Q: The target is a CENP-V/GFA domain-containing protein from Alphaproteobacteria.

Target sequence: MTHSPIHPGVTEFTGHCLCGTIRFHGSYDDTHGLKACHCSQCRRWSGHVWAAILPRTLEISGEPKWYRASDFARRGFCGDCGSSLFWQRDGSPIIDVAAGAIDSPTGLRLQGHIFVADKGDYYDIADGLPQDARE

Starting minibinder sequence: SLLMKLLIKMVKAFKWILKNAKTEKQFKKYFKKPYKKVLKEAQALSKEDLENFLASVKEDFEFHLEVLRVRLARQ

Structure prediction before any mutation:
């Protein structure tokens, strides 16, 4: 019998952009936790804070457009409807996926906040979850 | 099963490590003790289950280290 890795606690997910042109499916586990990013790039790009999972596997259908967000990362979005879907560090096999684009029921709960030092002034964080000034 | 029980223990360990490690060096340091403890229990597994345990933990180690690397890249 050939070995097959076993990963308890892995959840499968599906999702798509607003218009459905970009679709995806994959798997994730909850060891990292879902966190909302309050940095100015996320707020300007998505229209507010942006929360993403780091999946173990990801298959994308359709052709997202990619914006060079910095010297080390790119952001993927739907060229038809504008949905803010993906973030990827250069050279990483992991593509972060927007939690807001994942089909319900997601099985996700927000676990915290990052880059709170760069938070917008138009809202409060009142959920009692851990807040990190940076990552 | 004993295999699943031990794999769940490792998942809990990785969750704690990701919460507490701020560098790759810390990640590798924090992995040693919980892995050694669970590996000792894993010696009671069949040969096939031990091989599956080792392969699964190796893949989990590599994945969770990459998760840390992604987070550090934002700094």
């Amino acid at each position: 019998m050939t070995h097959s890795p076993i990963h308890p606690g892995v959840t499968e997910f599906t999702g798509h952009c607003l218009c459905g042109t970009i679709r995806f499916h994959g798997s994730y586990d909850d060891t990292h936790g879902l966190k909302a990013c309050h940095c100015s790039q996320c707020r300007r790009w998505s229209g507010h804070v942006w929360a993403a999972i780091l999946p173990r596997t990801l298959e994308i259908s359709g052709e997202p457009k990619w914006y060079r967000a910095s010297d080390f990362a790119r952001r993927g979005f739907c060229g038809d409807c504008g949905s803010s879907l993906f973030w990827q560090r250069d050279g990483s096999p992991i593509i972060d996926v927007a939690a807001g684009a994942i089909d319900s029921p997601t099985g996700l709960r927000l676990q915290g906040h990052i880059f709170v030092a760069d938070k917008g002034d138009y809202y409060d964080i009142a959920d009692g979850l851990p807040q990190d000034a940076r990552e | 099963s004993l295999l699943m029980k031990l794999l769940i223990k490792m998942v809990k360990a990785f969750k704690w490590i990701l919460k507490n490690a701020k560098t790759e060096k810390q990640f590798k340091k924090y992995f040693k003790k919980p892995y050694k403890k669970v590996l000792k229990e894993a010696q009671a597994l069949s040969k096939e289950d031990l091989e599956n345990f080792l392969a699964s933990v190796k893949e989990d180690f590599e994945f969770h280290l990459e998760v840390l690397r992604v987070r550090l890249a934002r700094q």

A: All structures and outcomes here are computed predictions, and none has been confirmed by experiment.

Q: The first trial is N52L, on the binder's third helix. The asparagine lies against the target's H3 and hydrogen-bonds to it. What happens?

A: Predicted binding is stronger, so this design becomes the reference, the best so far and the basis for further swaps. The leucine leaves H3 for the target's I6. Covering that nonpolar side chain is probably worth more than the lost hydrogen bond.

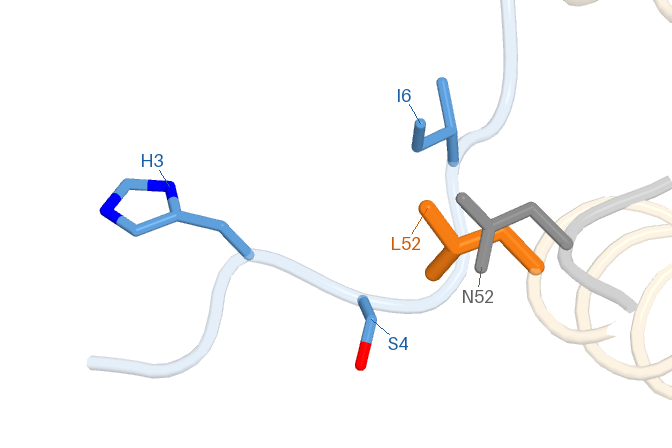
N52L near target residues H3, S4 and I6, with the old side chain gray, the new one orange and the target's residues blue. Only one of the repeated predictions is pictured each time, with dashes for its possible hydrogen bonds; a bond that most other predictions lack is treated as absent in the text.

Q: The binder's S56 touches the target's P5 and hydrogen-bonds to the backbone of I6. How does S56L do?

A: It is predicted to impair binding, and serine stays. Leucine touches the target's I6 and H7, but its side chain cannot form the hydrogen bond. The binder's L7 and E59 also lose contacts with this stretch, suggesting that the extra bulk displaces it.

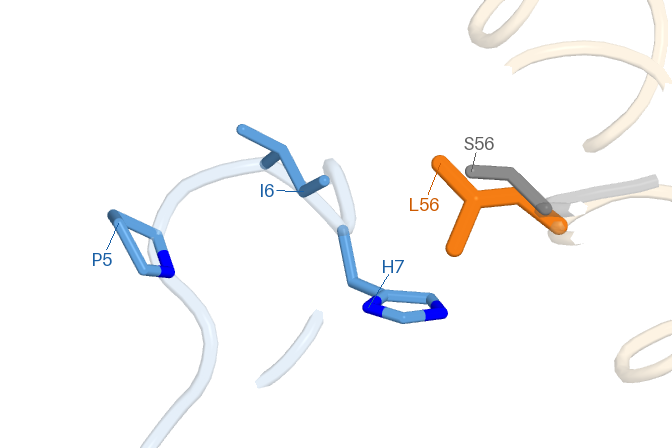
S56L beside the target's P5, I6 and H7.

Q: On the binder's first helix, L7 rests against the target's I6 and P8. What about L7G?

A: Predicted binding is far weaker, and leucine is kept. The binder cannot be placed reliably, so there are no new contacts to read. Glycine removes a nonpolar side chain and tends to loosen helices, and either could contribute.

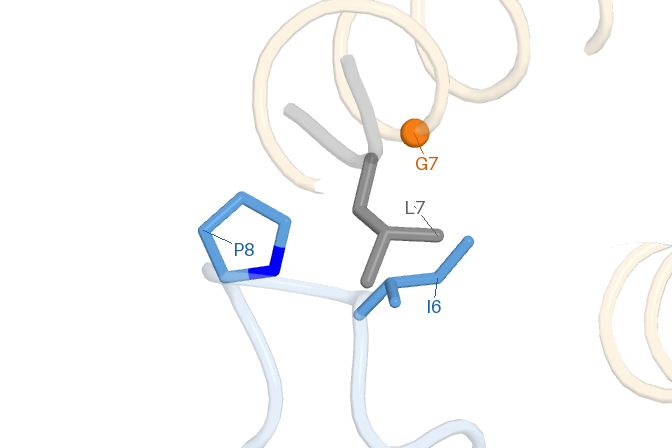
L7G with the target's I6 and P8.

Q: S56I returns to the serine that meets the target's P5 and the I6 backbone. What does isoleucine do?

A: The calculation disfavors it, and the reference stands. Isoleucine touches only the target's H7, while the binder's E59 loses its close fit against P5 and H7. Both swaps here point to a need for a small side chain that can bond to the backbone.

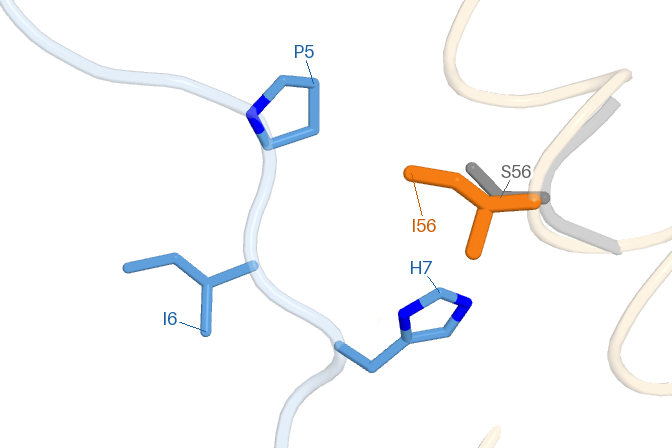
S56I alongside target residues P5, I6 and H7.

Q: The binder's V70 sits against the target's L54, W87 and I94, all in strands. How does V70R fare?

A: It gives a poorer predicted binder and is dropped. Arginine still touches L54 and W87 and forms a salt bridge with the target's D96, but the binder's H64 loses the target's T31, and the binder's R69 ends up near the target's positive R89. Accommodating the long side chain may cost more than the bridge returns.

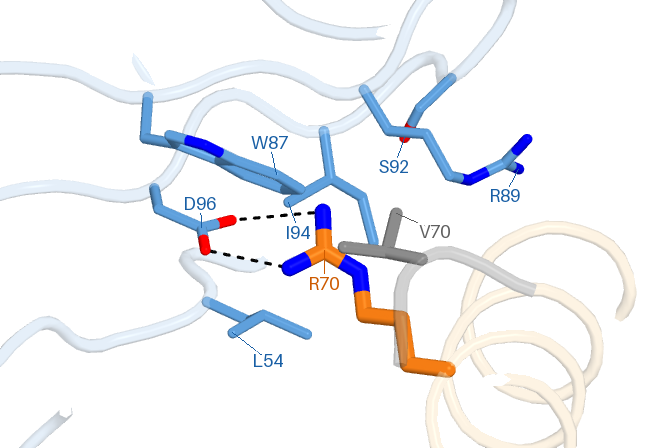
V70R among target residues including L54, W87, R89 and D96.

Q: What about V11Y, where the binder's valine touches the target's P8?

A: Predicted binding is about the same, so valine stays. Tyrosine reaches the target's T31 as well as P8, while the binder's M4 loses P8. The gain and loss may cancel.

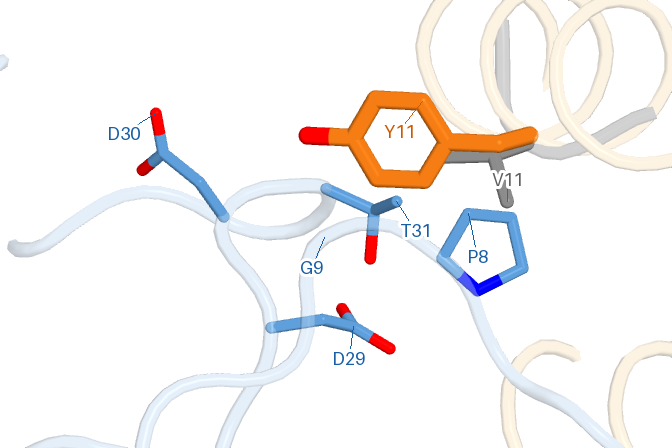
V11Y near target residues including P8 and T31.

Q: The next trial pairs V70D with Q75K. The valine contacts the target's L54, W87 and I94, and the glutamine, at the binder's tip, touches the target's E135. What is the result?

A: The calculation rates the pair about level with the reference, and neither is kept. Aspartate trades the nonpolar contacts for a salt bridge with the target's R89, but lies near the target's negative D96. Lysine finds no steady partner. Attraction and repulsion may offset each other, though the two swaps cannot be separated here.

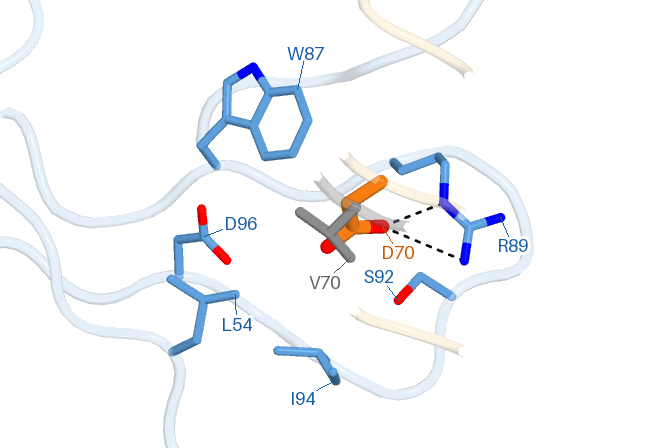
V70D with target residues including W87, R89 and D96.

Q: And V70T, replacing that same valine against the target's L54, W87 and I94?

A: This is predicted to improve binding, and it joins N52L in the reference. Threonine keeps W87 and hydrogen-bonds to the target's R89. Elsewhere, the binder's F63 gains the target's L54 and its A73 gains F72, although its H64 and E66 lose hydrogen bonds. Threonine probably suits this partly polar spot because it adds a hydroxyl at valine's size, with no charge.

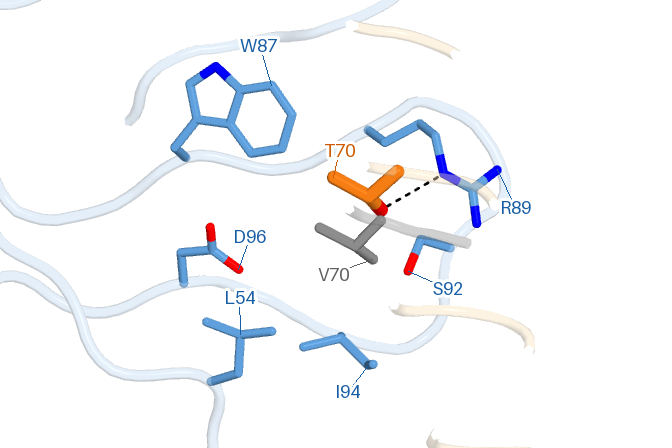
V70T amid target residues including L54, W87 and R89.

Q: In this reference, the binder's Q75 only grazes the target's R134. What does Q75K do alone?

A: Predicted binding is weaker, so glutamine remains. Lysine merely brushes the target's E135, and contacts elsewhere shift both ways. They offer no clear explanation.

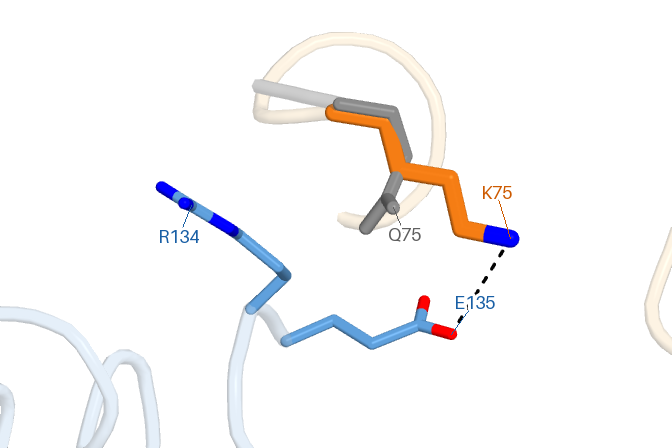
Q75K beside the target's R134 and E135.

Q: How about L7M, at the leucine lying against the target's I6 and P8?

A: Predicted binding is essentially unchanged, and the reference keeps leucine. Methionine holds I6 but not P8, and the binder's M4 picks up I6. Taken with the glycine result, this suggests that the position needs a sizeable nonpolar side chain, with some freedom of shape.

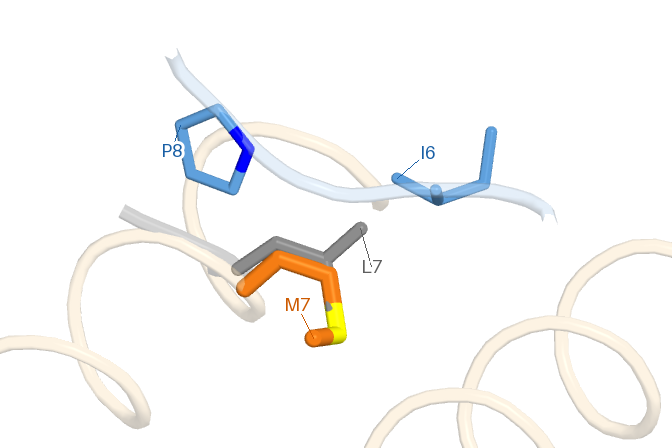
L7M next to the target's I6 and P8.

Q: The binder's E66 forms a salt bridge with the target's R89 and touches P93. What follows from E66N?

A: The swap is disfavored by the calculation and left out. Asparagine hydrogen-bonds to R89 and touches the target's P93 and I94. A neutral hydrogen bond seems an incomplete substitute for the charge pair.

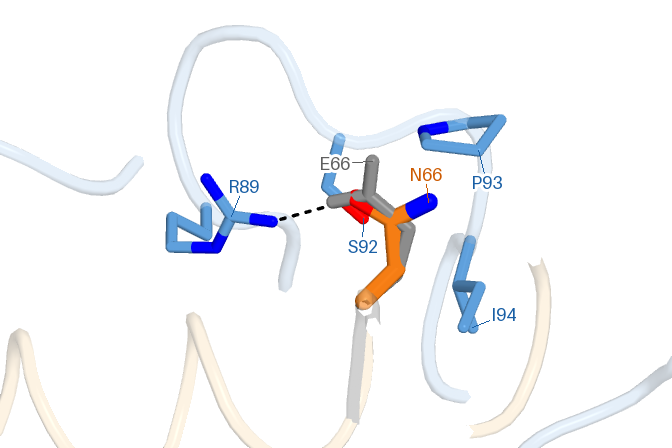
E66N with the target's R89, S92, P93 and I94.

Q: L18Q and L52V come together. In the reference, the binder's L18 touches the target's H32, and its L52 now lies against the target's H3. How do they do?

A: They make a better predicted binder, and both enter the reference alongside V70T. Glutamine stays against H32 and hydrogen-bonds to it and to the backbone of the target's T31. Valine touches the target's H3 and I6, and the binder's H64 also bonds to H32. The added hydrogen bonds are a plausible cause, but neither swap can be credited alone.

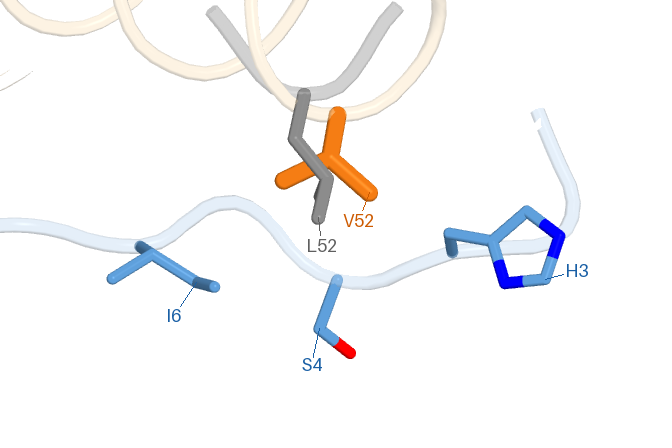
L52V near the target's H3, S4 and I6.

Q: What about E59R with F63L? The glutamate touches the target's P5 and hydrogen-bonds to H7, while the phenylalanine nestles among the target's H32, L54, P55, R56 and I94.

A: Predicted binding is much weaker, and both are discarded. Arginine leaves P5 and H7 for the target's R56, bonding to its backbone. Leucine misses H32 and P55, and the binder's Q18 loses H32 too. A less well filled site and the lost hold on the target's loop could both matter, in unknown shares.

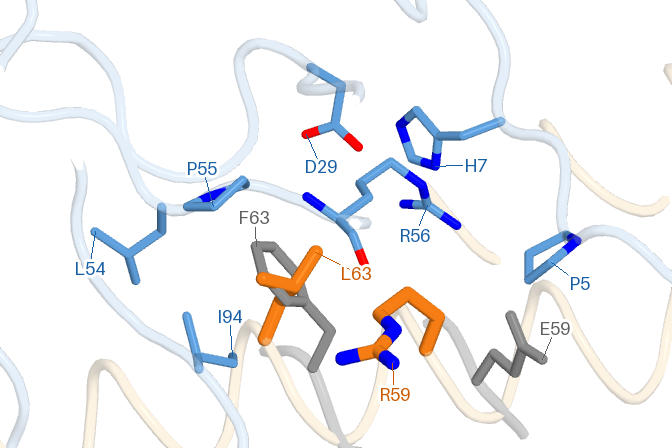
F63L and E59R with target residues including P5, H7, L54, P55 and R56.

Q: The binder's V67 contacts the target's H32 and L54. What does V67H bring?

A: It is predicted to impair binding, so valine is retained. Histidine keeps both contacts and adds a hydrogen bond to H32, so the contacts do not explain the result. A larger, polar ring may be costly to bury beside L54.

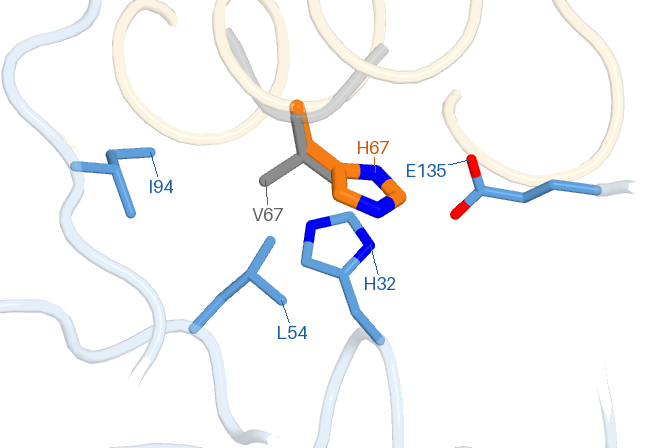
V67H among the target's H32, L54, I94 and E135.

Q: Next are E48G and T70K. The glutamate rests on the target's H3, and the threonine touches the target's W87 and hydrogen-bonds to R89. What is predicted?

A: The calculation strongly disfavors the pair, leaving the reference as it is. Glycine hardly reaches H3. Lysine gives up R89, lies along the target's L54 and W87, and forms a salt bridge with D96. As with arginine here, reaching D96 comes with no overall gain, although glycine in the helix may share the blame.

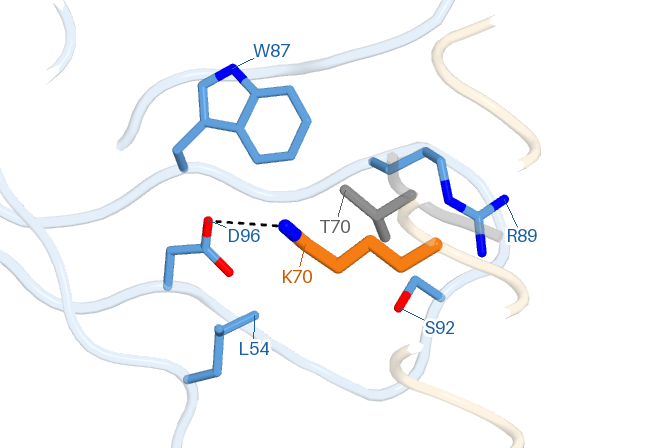
T70K near target residues including L54, W87, R89 and D96.

Q: And E59A with R69D? The glutamate meets the target's P5 and bonds to H7, while the arginine has only marginal contact with the target's R89.

A: This is a far poorer predicted binder, and neither swap is carried forward. Alanine keeps P5 but loses the H7 bond, and aspartate scarcely meets R89. The binder's R71 gains a salt bridge with the target's D96, while its R74 loses one with E135. Both trials that replace E59 fare badly, hinting that the H7 bond matters, but neither isolates it.

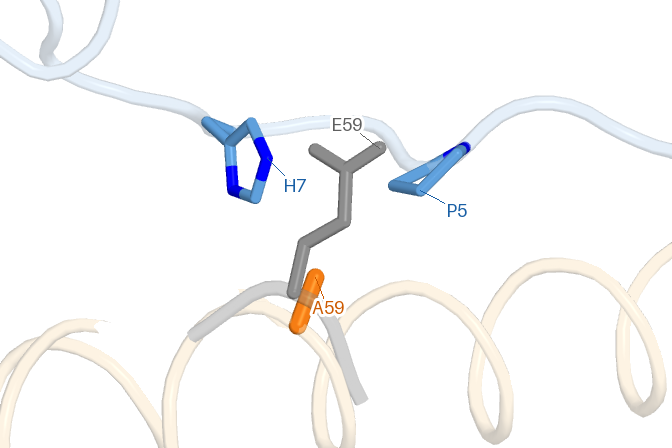
E59A beside the target's P5 and H7.

Q: What about E66K with R71E? The glutamate pairs with the target's R89 and touches P93 and I94, and the arginine lies against the target's E135.

A: Predicted binding is far weaker, so the reference holds. Lysine keeps P93 and I94 but loses the salt bridge, and the new glutamate has no lasting target contact. Each swap gives the position the same charge as its former partner, a likely penalty. That agrees with E66N, though the loss cannot be divided between the swaps.

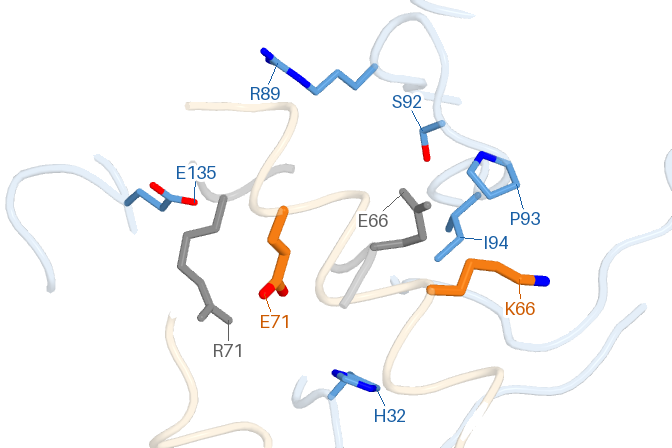
E66K and R71E with target residues including R89, P93, I94 and E135.

Q: In the current reference, the binder's Q75 hydrogen-bonds to the backbone of the target's E135. How does Q75I fare?

A: It is disfavored by the calculation, and glutamine stays. Isoleucine loses that bond and only skims the target's R134. A neutral polar side chain may suit this tip, but Q75K is also disfavored against a reference lacking the bond, so the bond is at most part of the reason.

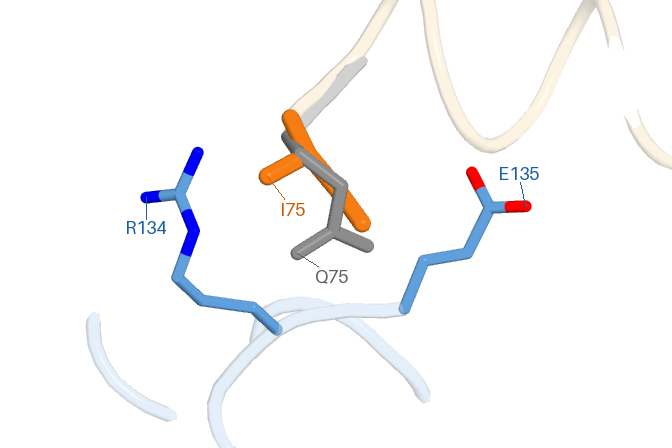
Q75I next to the target's R134 and E135.

Q: Which design is best overall?

A: It is the one carrying L18Q, N52V (by way of leucine) and V70T. Its predicted binding is far stronger than the starting design's, and its interface is modelled with confidence.

Final sequence: SLLMKLLIKMVKAFKWIQKNAKTEKQFKKYFKKPYKKVLKEAQALSKEDLEVFLASVKEDFEFHLEVLRTRLARQ

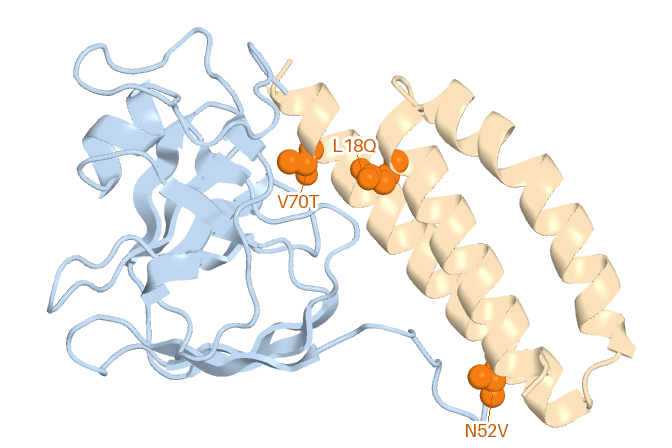
The whole final complex, with the target pale blue, the binder pale orange and the side chains that differ from the start as orange spheres.

Q: What does this target want from a binder?

A: Along the target's loop from H3 to P8, the predictions favor a sizeable nonpolar side chain at binder position 7, a nonpolar one at 52, and a small serine at 56 that bonds to the backbone. At the target's strands, they favor a compact valine at binder position 67, with a negative glutamate at 66 and a small, neutral threonine at 70 both engaging the target's R89. Glutamine is preferred at the binder's tip.

On the less certain evidence of paired swaps, they also favor the binder's Q18 bonding to the target's T31 and H32, its E59 bonding to H7, and its aromatic F63 filling the space by L54, P55 and I94.

The predictions argue against glycine at binder position 7, bulk at 56, losing the negative charge at 66, histidine at 67 and long positive side chains at 70. A new hydrogen bond or salt bridge is not enough by itself, and appears to help only when the side chain also fits its surroundings.